# Editing a nanobody against a SAM domain-containing protein

The target is a SAM domain-containing protein from Boreoeutheria, possibly just one domain of it.

Target sequence: MPTRPASSPSPDGQDARRPRSRNPSTWTVEDVVWFVKDADPQALGPHVELFRKHEIDGNALLLLKSDMIMKYLGLKLGPALKLCYHIDKLKQAKF

Starting nanobody, numbered sequentially rather than by an antibody scheme: QVQLQESGGGLVQPGGSLRLSCAASGTDLFIMRSGWYRQAPGKERELVASIAASGSTNYAESVEGRFTISRDNVKNTLYLQMNSLKPEDTAMYYCRDGFTESWGQGTQVTVSS

The two are predicted to dock like this:
């Protein structure tokens, strides 16, 4: 059975480019960007360039706290707390 | 170990309905986009529907308006409600967590009179 996704259209492209591993410690910056867009595209999507600028890979993502997110990634407190929630769920997930 | 267990397939007449279920263990379906794929005999596996961690849904054009993907985060279960079934929907249906390498065993859907 082929391991690649089916060739059907994908309206936003999010189905076609996802992390190759569920373990966040292996994620590149682009894997982190994918995760952030999937988690909350409206609140977090506009800020993904700052994740690239500050080279937030998977290990860095797991270390982020709300104050660092606000200072370096430009999020207001509400969106920053939402990102922290998704990071916490990721830390608690079984891999 | 990650395990995905599809169920709910079967034989149904055109115009009928089925509800597919995918129970996940060893992974949490709500963390990242998950979805349903299908593979008909002689065809490549294709995306049917997906649901993002945000809850946003995507559908293949051929099923939009007829199928509904949903997720129960408490039960860690992904669903596909399939209405107005057509013979062209006949396929093995697979669920997928957030990764290309995590496939379920599949559940057969056969639509014929």
């Amino acid at each position: 059975m082929p391991t690649r996704p089916a060739s059907s259209p994908s309206p936003d492209g999010q189905d076609a480019r996802r992390p190759r591993s569920r373990n966040p410690s292996t994620w590149t910056v682009e894997d982190v960007v994918w995760f952030v867009k999937d988690a909350d595209p409206q609140a977090l999507g506009p800020h993904v360039e700052l994740f690239r600028k500050h080279e937030i890979d998977g290990n860095a993502l797991l270390l982020l706290k709300s104050d660092m997110i606000m200072k370096y990634l430009g999020l207001k407190l509400g969106p920053a707390l939402k990102l922290c929630y998704h990071i916490d769920k990721l830390k608690q997930a079984k891999f | 170990q990650v395990q995905l267990q599809e169920s709910g397939g079967g034989l149904v007449q055109p115009g009928g309905s089925l509800r597919l279920s995918c129970a996940a263990s060893g992974t949490d379906l709500f963390i990242m986009r998950s979805g349903w794929y299908r593979q008909a005999p002689g065809k490549e596996r294709e995306l049917v529907a997906s649901i993002a961690a945000s809850g946003s849904t995507n559908y293949a054009e051929s099923v939009e308006g007829r199928f509904t993907i949903s997720r129960d985060n408490v039960k860690n279960t992904l669903y596909l409600q399939m209405n107005s079934l057509k013979p062209e929907d006949t396929a093995m249906y697979y669920c997928r967590d957030g990764f290309t390498e995590s496939w379920g065993q599949g559940t057969q859907v056969t639509v014929s009179s």

All structures and binding effects here are computed, not measured.

## Round 1: Ile31 to Trp

The binder's Ile31, in CDR1, rests against target Ala93. Changing it to Trp is expected to weaken binding. The variant has no reliable pose, but the indole may be too bulky for this spot. The starting design remains the parent, the best design so far.

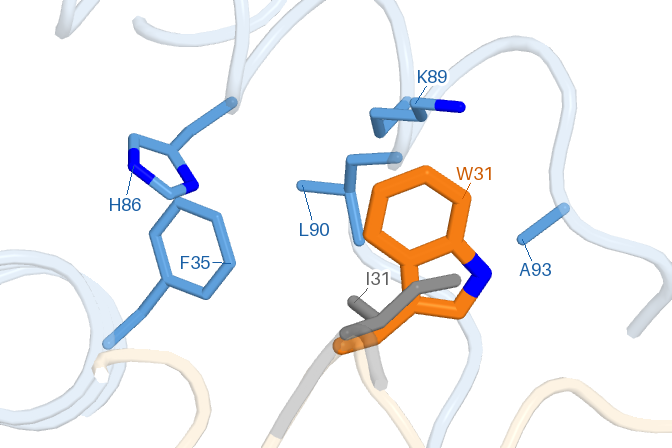
Ile31 to Trp overlaid on the parent's pose, with the old side chain gray, the new one orange and target residues, including Lys89, Leu90 and Ala93, blue. The close-ups each come from a single predicted structure, whose polar contacts are dashed; a bond that most other predictions lack is treated as absent in the text.

## Round 2: Asn58 to Asp, Ser102 to Thr

Asn58 in CDR2 touches target Pro11 and hydrogen-bonds to target Asp12 and Asp15, while Ser102 in CDR3 has no lasting contact. With both edits, the nanobody is predicted to be a looser partner. Its placement is uncertain. A carboxylate beside two aspartates could be repelled, though neither edit is tested alone.

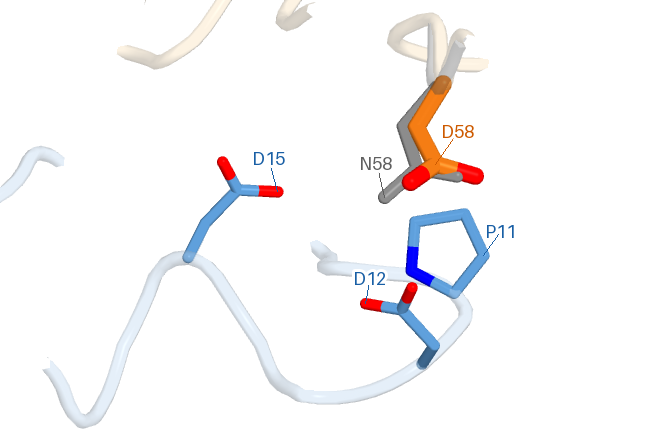
Asn58 to Asp overlaid on the parent's pose, with target Pro11, Asp12 and Asp15.

## Round 3: Ser54 to Ala

Ser54 in CDR2 shares a backbone-to-backbone hydrogen bond with target Asp38. With Ala here, predicted binding moves downward. No dependable pose emerges. Ala can make the same backbone bond, so that contact does not explain the loss.

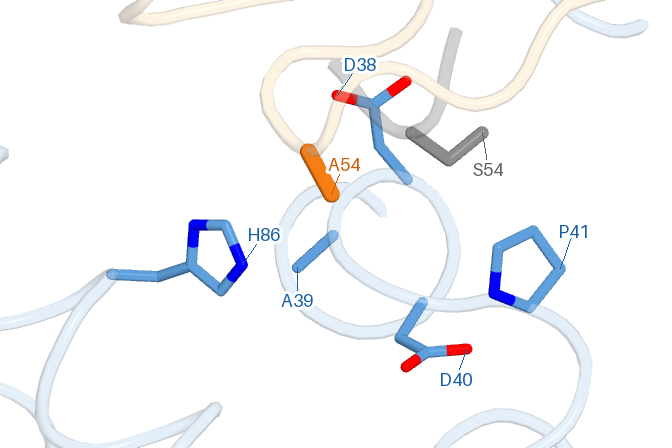
Ser54 to Ala, with target Asp38, Ala39 and Asp40.

## Round 4: Phe99 to Gln, Glu101 to Gln

In CDR3, Phe99 lies against target Pro19, Ser21 and Arg22, and Glu101 grazes target Arg20. Should the binder carry Gln at both, its affinity is expected to fall. The binding mode is unresolved. Losing the ring's packing is a plausible cause, but the lost charge may also matter.

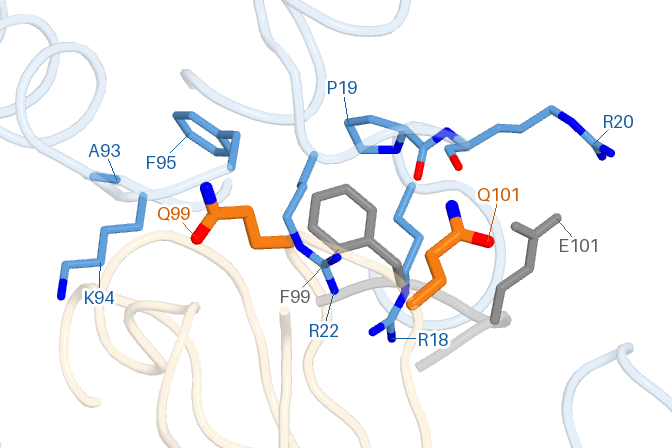
Phe99 to Gln and Glu101 to Gln overlaid on the parent's pose, with target Pro19, Arg20 and Arg22.

## Round 5: Met32 to Phe, Ala53 to Ser

Met32 in CDR1 sits against target Trp27, Trp34 and Phe35. Ala53 in CDR2 touches target Asp38 and bonds to it through the backbone. Introduced into the parent, the edits produce a computed gain in binding, and this variant becomes the parent.

Phe32 keeps the aromatic neighbors and adds target Arg22, while Ser53 meets target Ala39 and hydrogen-bonds to target His86. The pose shifts: binder Ser54 engages target Ala39 and Asp40, while binder Val2 and Arg33 lose packing. A ring probably suits the aromatic cluster, and the hydroxyl offers a bond that Ala cannot, but this round does not separate their contributions.

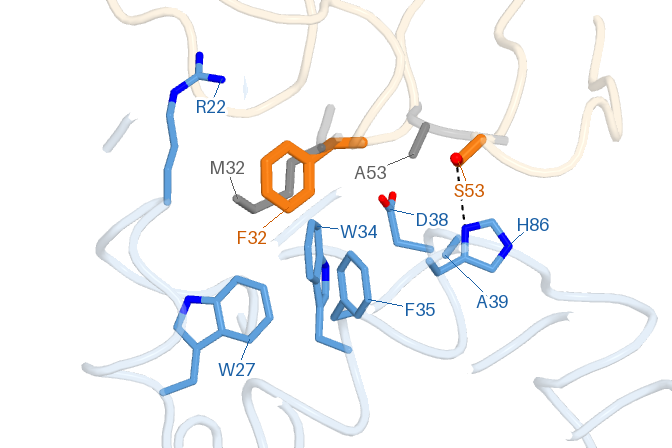
Met32 to Phe and Ala53 to Ser, with target Trp27, Trp34, Phe35, Ala39 and His86.

## Round 6: Ser53 to Thr, Glu101 to Phe

Ser53 contacts target Ala39 and His86, and Glu101 now brushes target Pro5 and Ala6. These edits are expected to weaken binding greatly. No clear pose results. The added methyl might crowd the His86 bond, or the ring at 101 might lack a suitable surface.

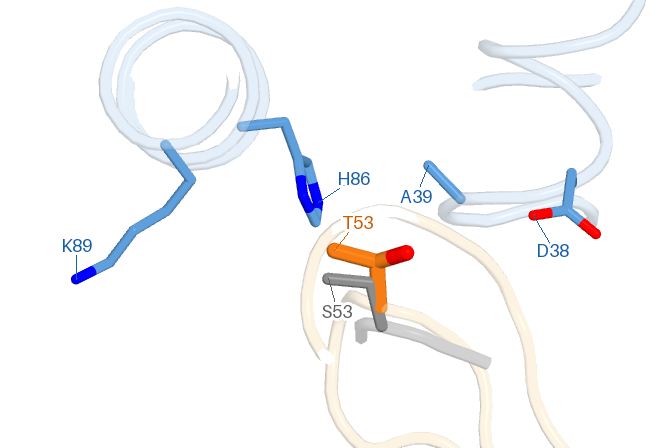
Ser53 to Thr, with target Asp38, Ala39 and His86.

## Round 7: Asp97 to His, Phe99 to Met

In CDR3, Asp97 forms a salt bridge with target Arg22, and Phe99 leans on target Pro19, Arg22 and Trp34. With His and Met in their places, the target is predicted to find a much looser partner. The variant cannot be placed reliably. Both edits alter partners of Arg22, which may undo the hold on that loop.

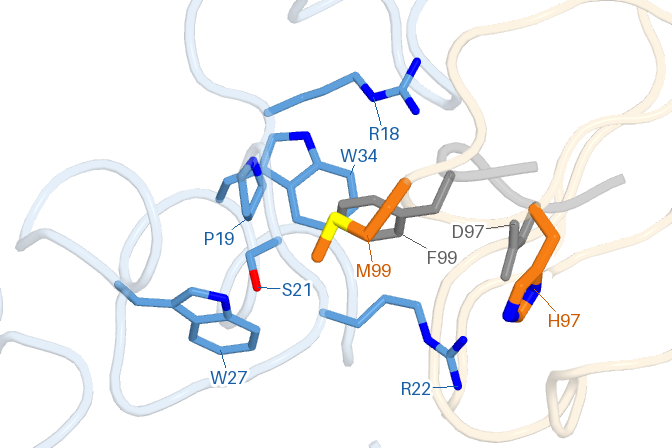
Asp97 to His and Phe99 to Met, with target Pro19, Arg22 and Trp34.

## Round 8: Arg33 to Gly

Arg33 in CDR1 hydrogen-bonds through its backbone to target Asp38. For Gly, the computed direction of binding is downward. That bond survives in a shifted pose. Binder Phe30 and Ala52 gain packing on target Lys89 and Pro41, respectively, but binder Ser54 loses a bond to the backbone of target Ala39. Glycine may leave the loop too flexible.

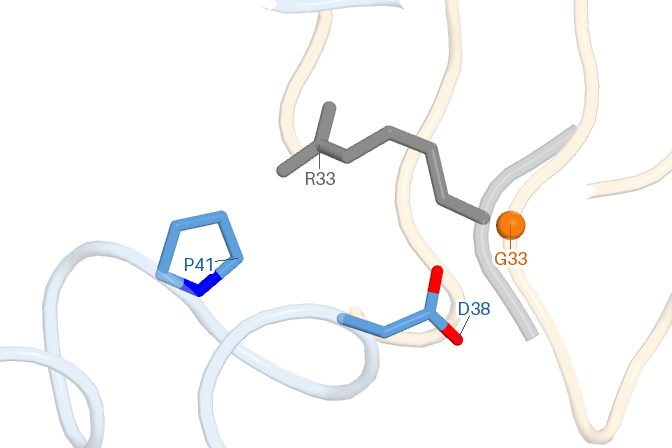
Arg33 to Gly, with target Asp38 and Pro41.

## Round 9: Phe32 to Ile

Phe32 nestles among target Arg22, Trp27, Trp34 and Phe35. Should the binder carry Ile instead, its predicted affinity drops steeply. No convincing pose remains. Hydrophobicity alone seems insufficient, as a short, branched side chain lacks the ring's reach and flat face.

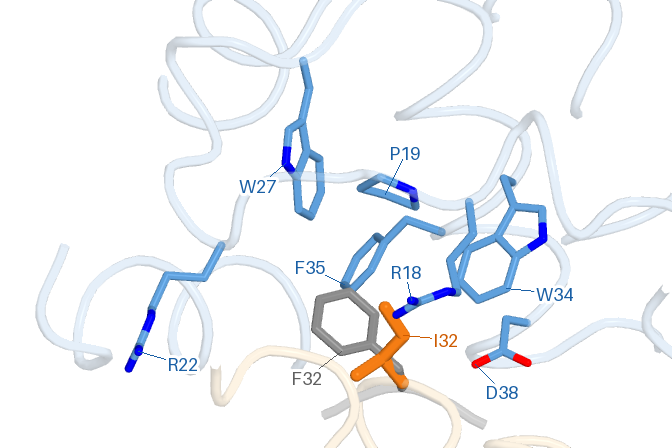
Phe32 to Ile, with target Arg22, Trp27, Trp34 and Phe35.

## Round 10: Ala52 to Ser, Glu101 to Ile

Ala52 in CDR2 lightly touches target Asp38, Ala39 and Pro41, and Glu101 skims target Pro5 and Ala6. Together, the edits produce a large loss in modelled binding. The pose is uncertain, and such faint contacts do not explain the result.

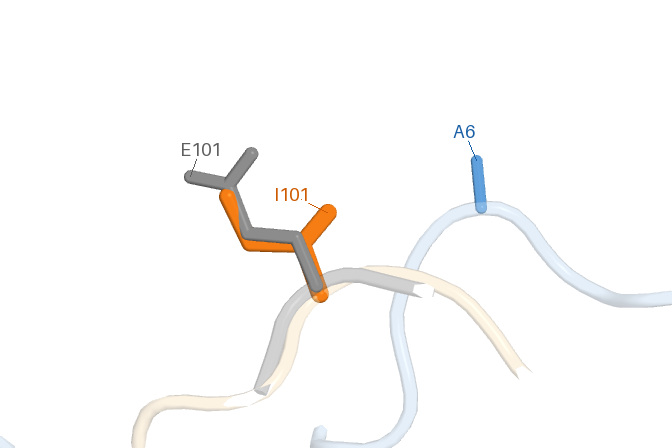
Glu101 to Ile overlaid on the parent's pose, with target Ala6.

## Round 11: Ile31 to Thr, Phe32 to Pro

Ile31 touches target Ala93, and Phe32 occupies the target's aromatic cluster. The pair of edits is expected to weaken binding sharply. There is no trustworthy pose to inspect. Proline removes the aromatic ring and may distort CDR1, while Thr offers less nonpolar surface, so either could contribute.

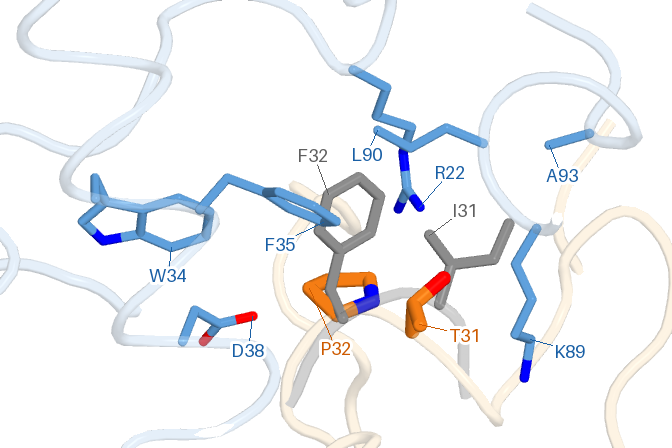
Ile31 to Thr and Phe32 to Pro overlaid on the parent's pose, with target Trp34, Phe35 and Ala93.

## Round 12: Ile31 to Asp

Ile31, still against target Ala93, is replaced by Asp. This is predicted to make the nanobody a far looser partner. It finds no settled position, perhaps because burying a charge at a nonpolar contact is costly.

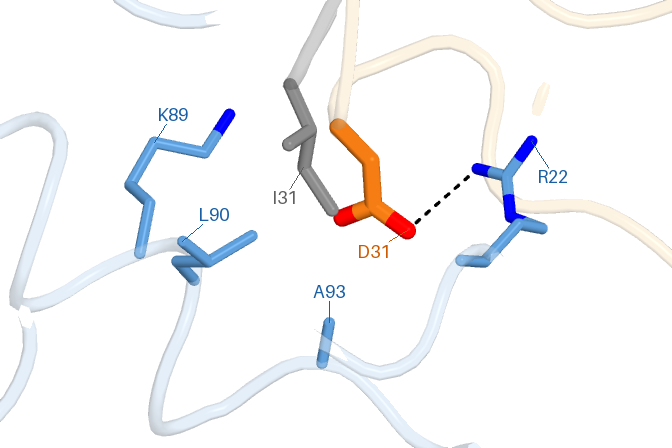
Ile31 to Asp, with target Lys89, Leu90 and Ala93.

## Round 13: Ser56 to Asn, Gly98 to Ser

Ser56 in CDR2 just reaches target Pro41, and Gly98 in CDR3 makes a backbone hydrogen bond to target Arg18. With both edits, predicted binding moves upward, and the variant becomes the parent.

Asn56 lies against target Pro41 and Gln42 and hydrogen-bonds to the latter. Ser98 keeps the backbone bond, touches target Trp34 and hydrogen-bonds to target Asp38. As the pose adjusts, binder Thr27, Phe30 and Phe99 gain contacts with target Arg22, Lys89 and Arg18, respectively. Both new side chains appear to reach additional polar partners, though neither can be credited alone.

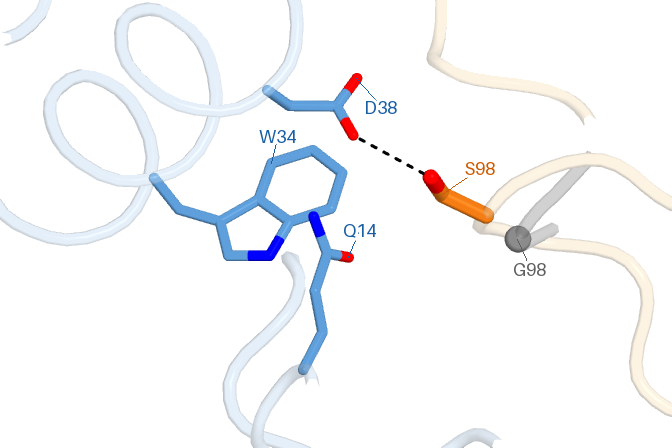
Gly98 to Ser, with target Gln14, Trp34 and Asp38.

## Round 14: Asp28 to Val

Asp28 in CDR1 has only glancing contact with target Ala93 and Lys94. Should the binder carry Val, its affinity is expected to fall. Val28 merely brushes those residues and target Phe95. Binder Arg33 gains a salt bridge to target Asp38, and binder Phe99 a backbone bond to target Arg22, but binder Thr27, Phe30 and Ile31 lose contacts. That stretch of CDR1 probably sits less well.

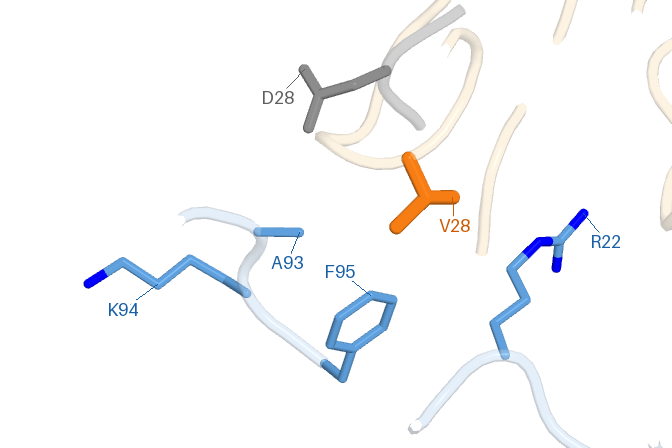
Asp28 to Val, with target Ala93, Lys94 and Phe95.

## Round 15: Arg96 to Ser

Arg96 in CDR3 hardly reaches target Pro11. Introduced into the parent, Ser produces a large predicted gain in binding and is carried forward.

Ser96 has no consistent target contact, but the pose moves. Binder Asp28 forms a salt bridge with target Lys89, and binder Ile31 adds packing on target Lys89 and Leu90, while binder Thr27 and Phe30 lose their round 13 gains. The benefit looks indirect. Arg96 lies near target Arg18 in the starting design, so removing its charge or bulk may let the nanobody settle better.

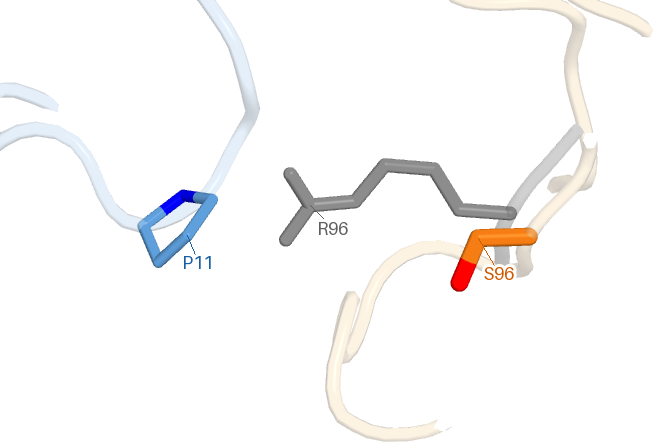
Arg96 to Ser, with target Pro11.

## Round 16: Phe32 to Met

Phe32 now contacts target Arg22, Trp27, Trp34, Phe35 and Phe95. Restoring the original Met is expected to weaken binding greatly. The pose becomes uncertain. This single edit isolates the value of Phe in this parent and suggests that a rigid ring fits the cluster better than a flexible chain.

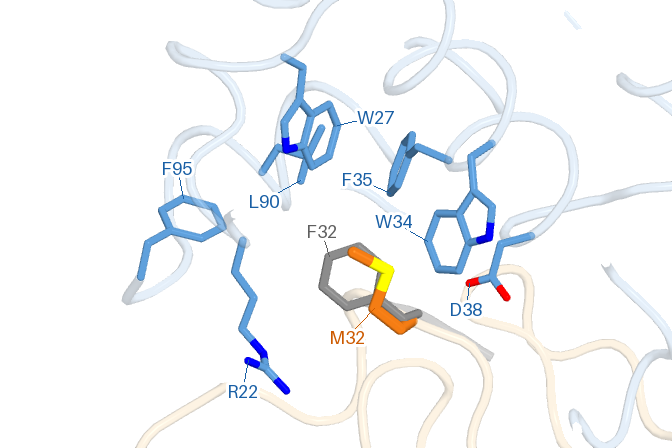
Phe32 to Met, with target Arg22, Trp27, Trp34, Phe35 and Phe95.

## The resulting design

The best design is that of round 15, carrying Met32 to Phe, Ala53 to Ser, Ser56 to Asn, Arg96 to Ser and Gly98 to Ser. It is predicted to bind far better than the start, with a confidently modelled interface.

Final sequence: QVQLQESGGGLVQPGGSLRLSCAASGTDLFIFRSGWYRQAPGKERELVASIASSGNTNYAESVEGRFTISRDNVKNTLYLQMNSLKPEDTAMYYCSDSFTESWGQGTQVTVSS

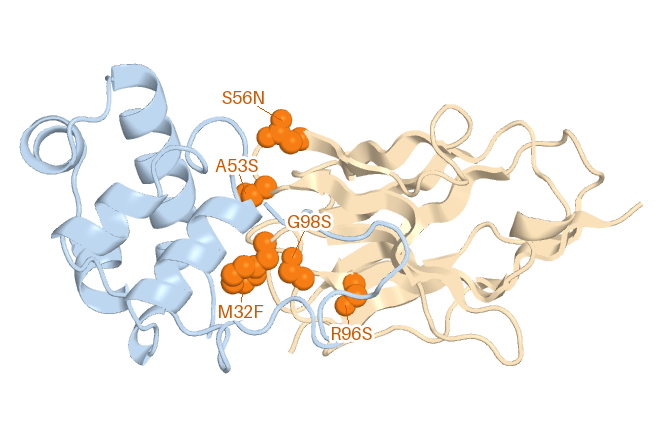
The final complex, with the target pale blue, the binder pale orange and side chains that differ from the start as orange spheres.

## What this target wants from a binder

In CDR1, the predictions favor Phe at 32 against the target's aromatic cluster, a medium-sized aliphatic residue at 31 against target Lys89, Leu90 and Ala93, and an acid at 28 beside Lys89. In CDR3, they favor keeping Asp97 and Phe99 around target Arg22.

They also favor compact hydrogen-bonding side chains at binder positions 53, 56 and 98, facing target His86, Gln42 and Asp38, respectively, although that evidence comes from paired edits. At 96, small, neutral Ser is strongly preferred to Arg.

The predictions disfavor Ile or Met at 32, Trp or Asp at 31, Val at 28, Gly at 33 and Ala at 54. Pro at 32, Asp at 58 and replacements for Glu101, which ends up in a salt bridge with target Arg22, also look unfavorable, but are tested only alongside other edits.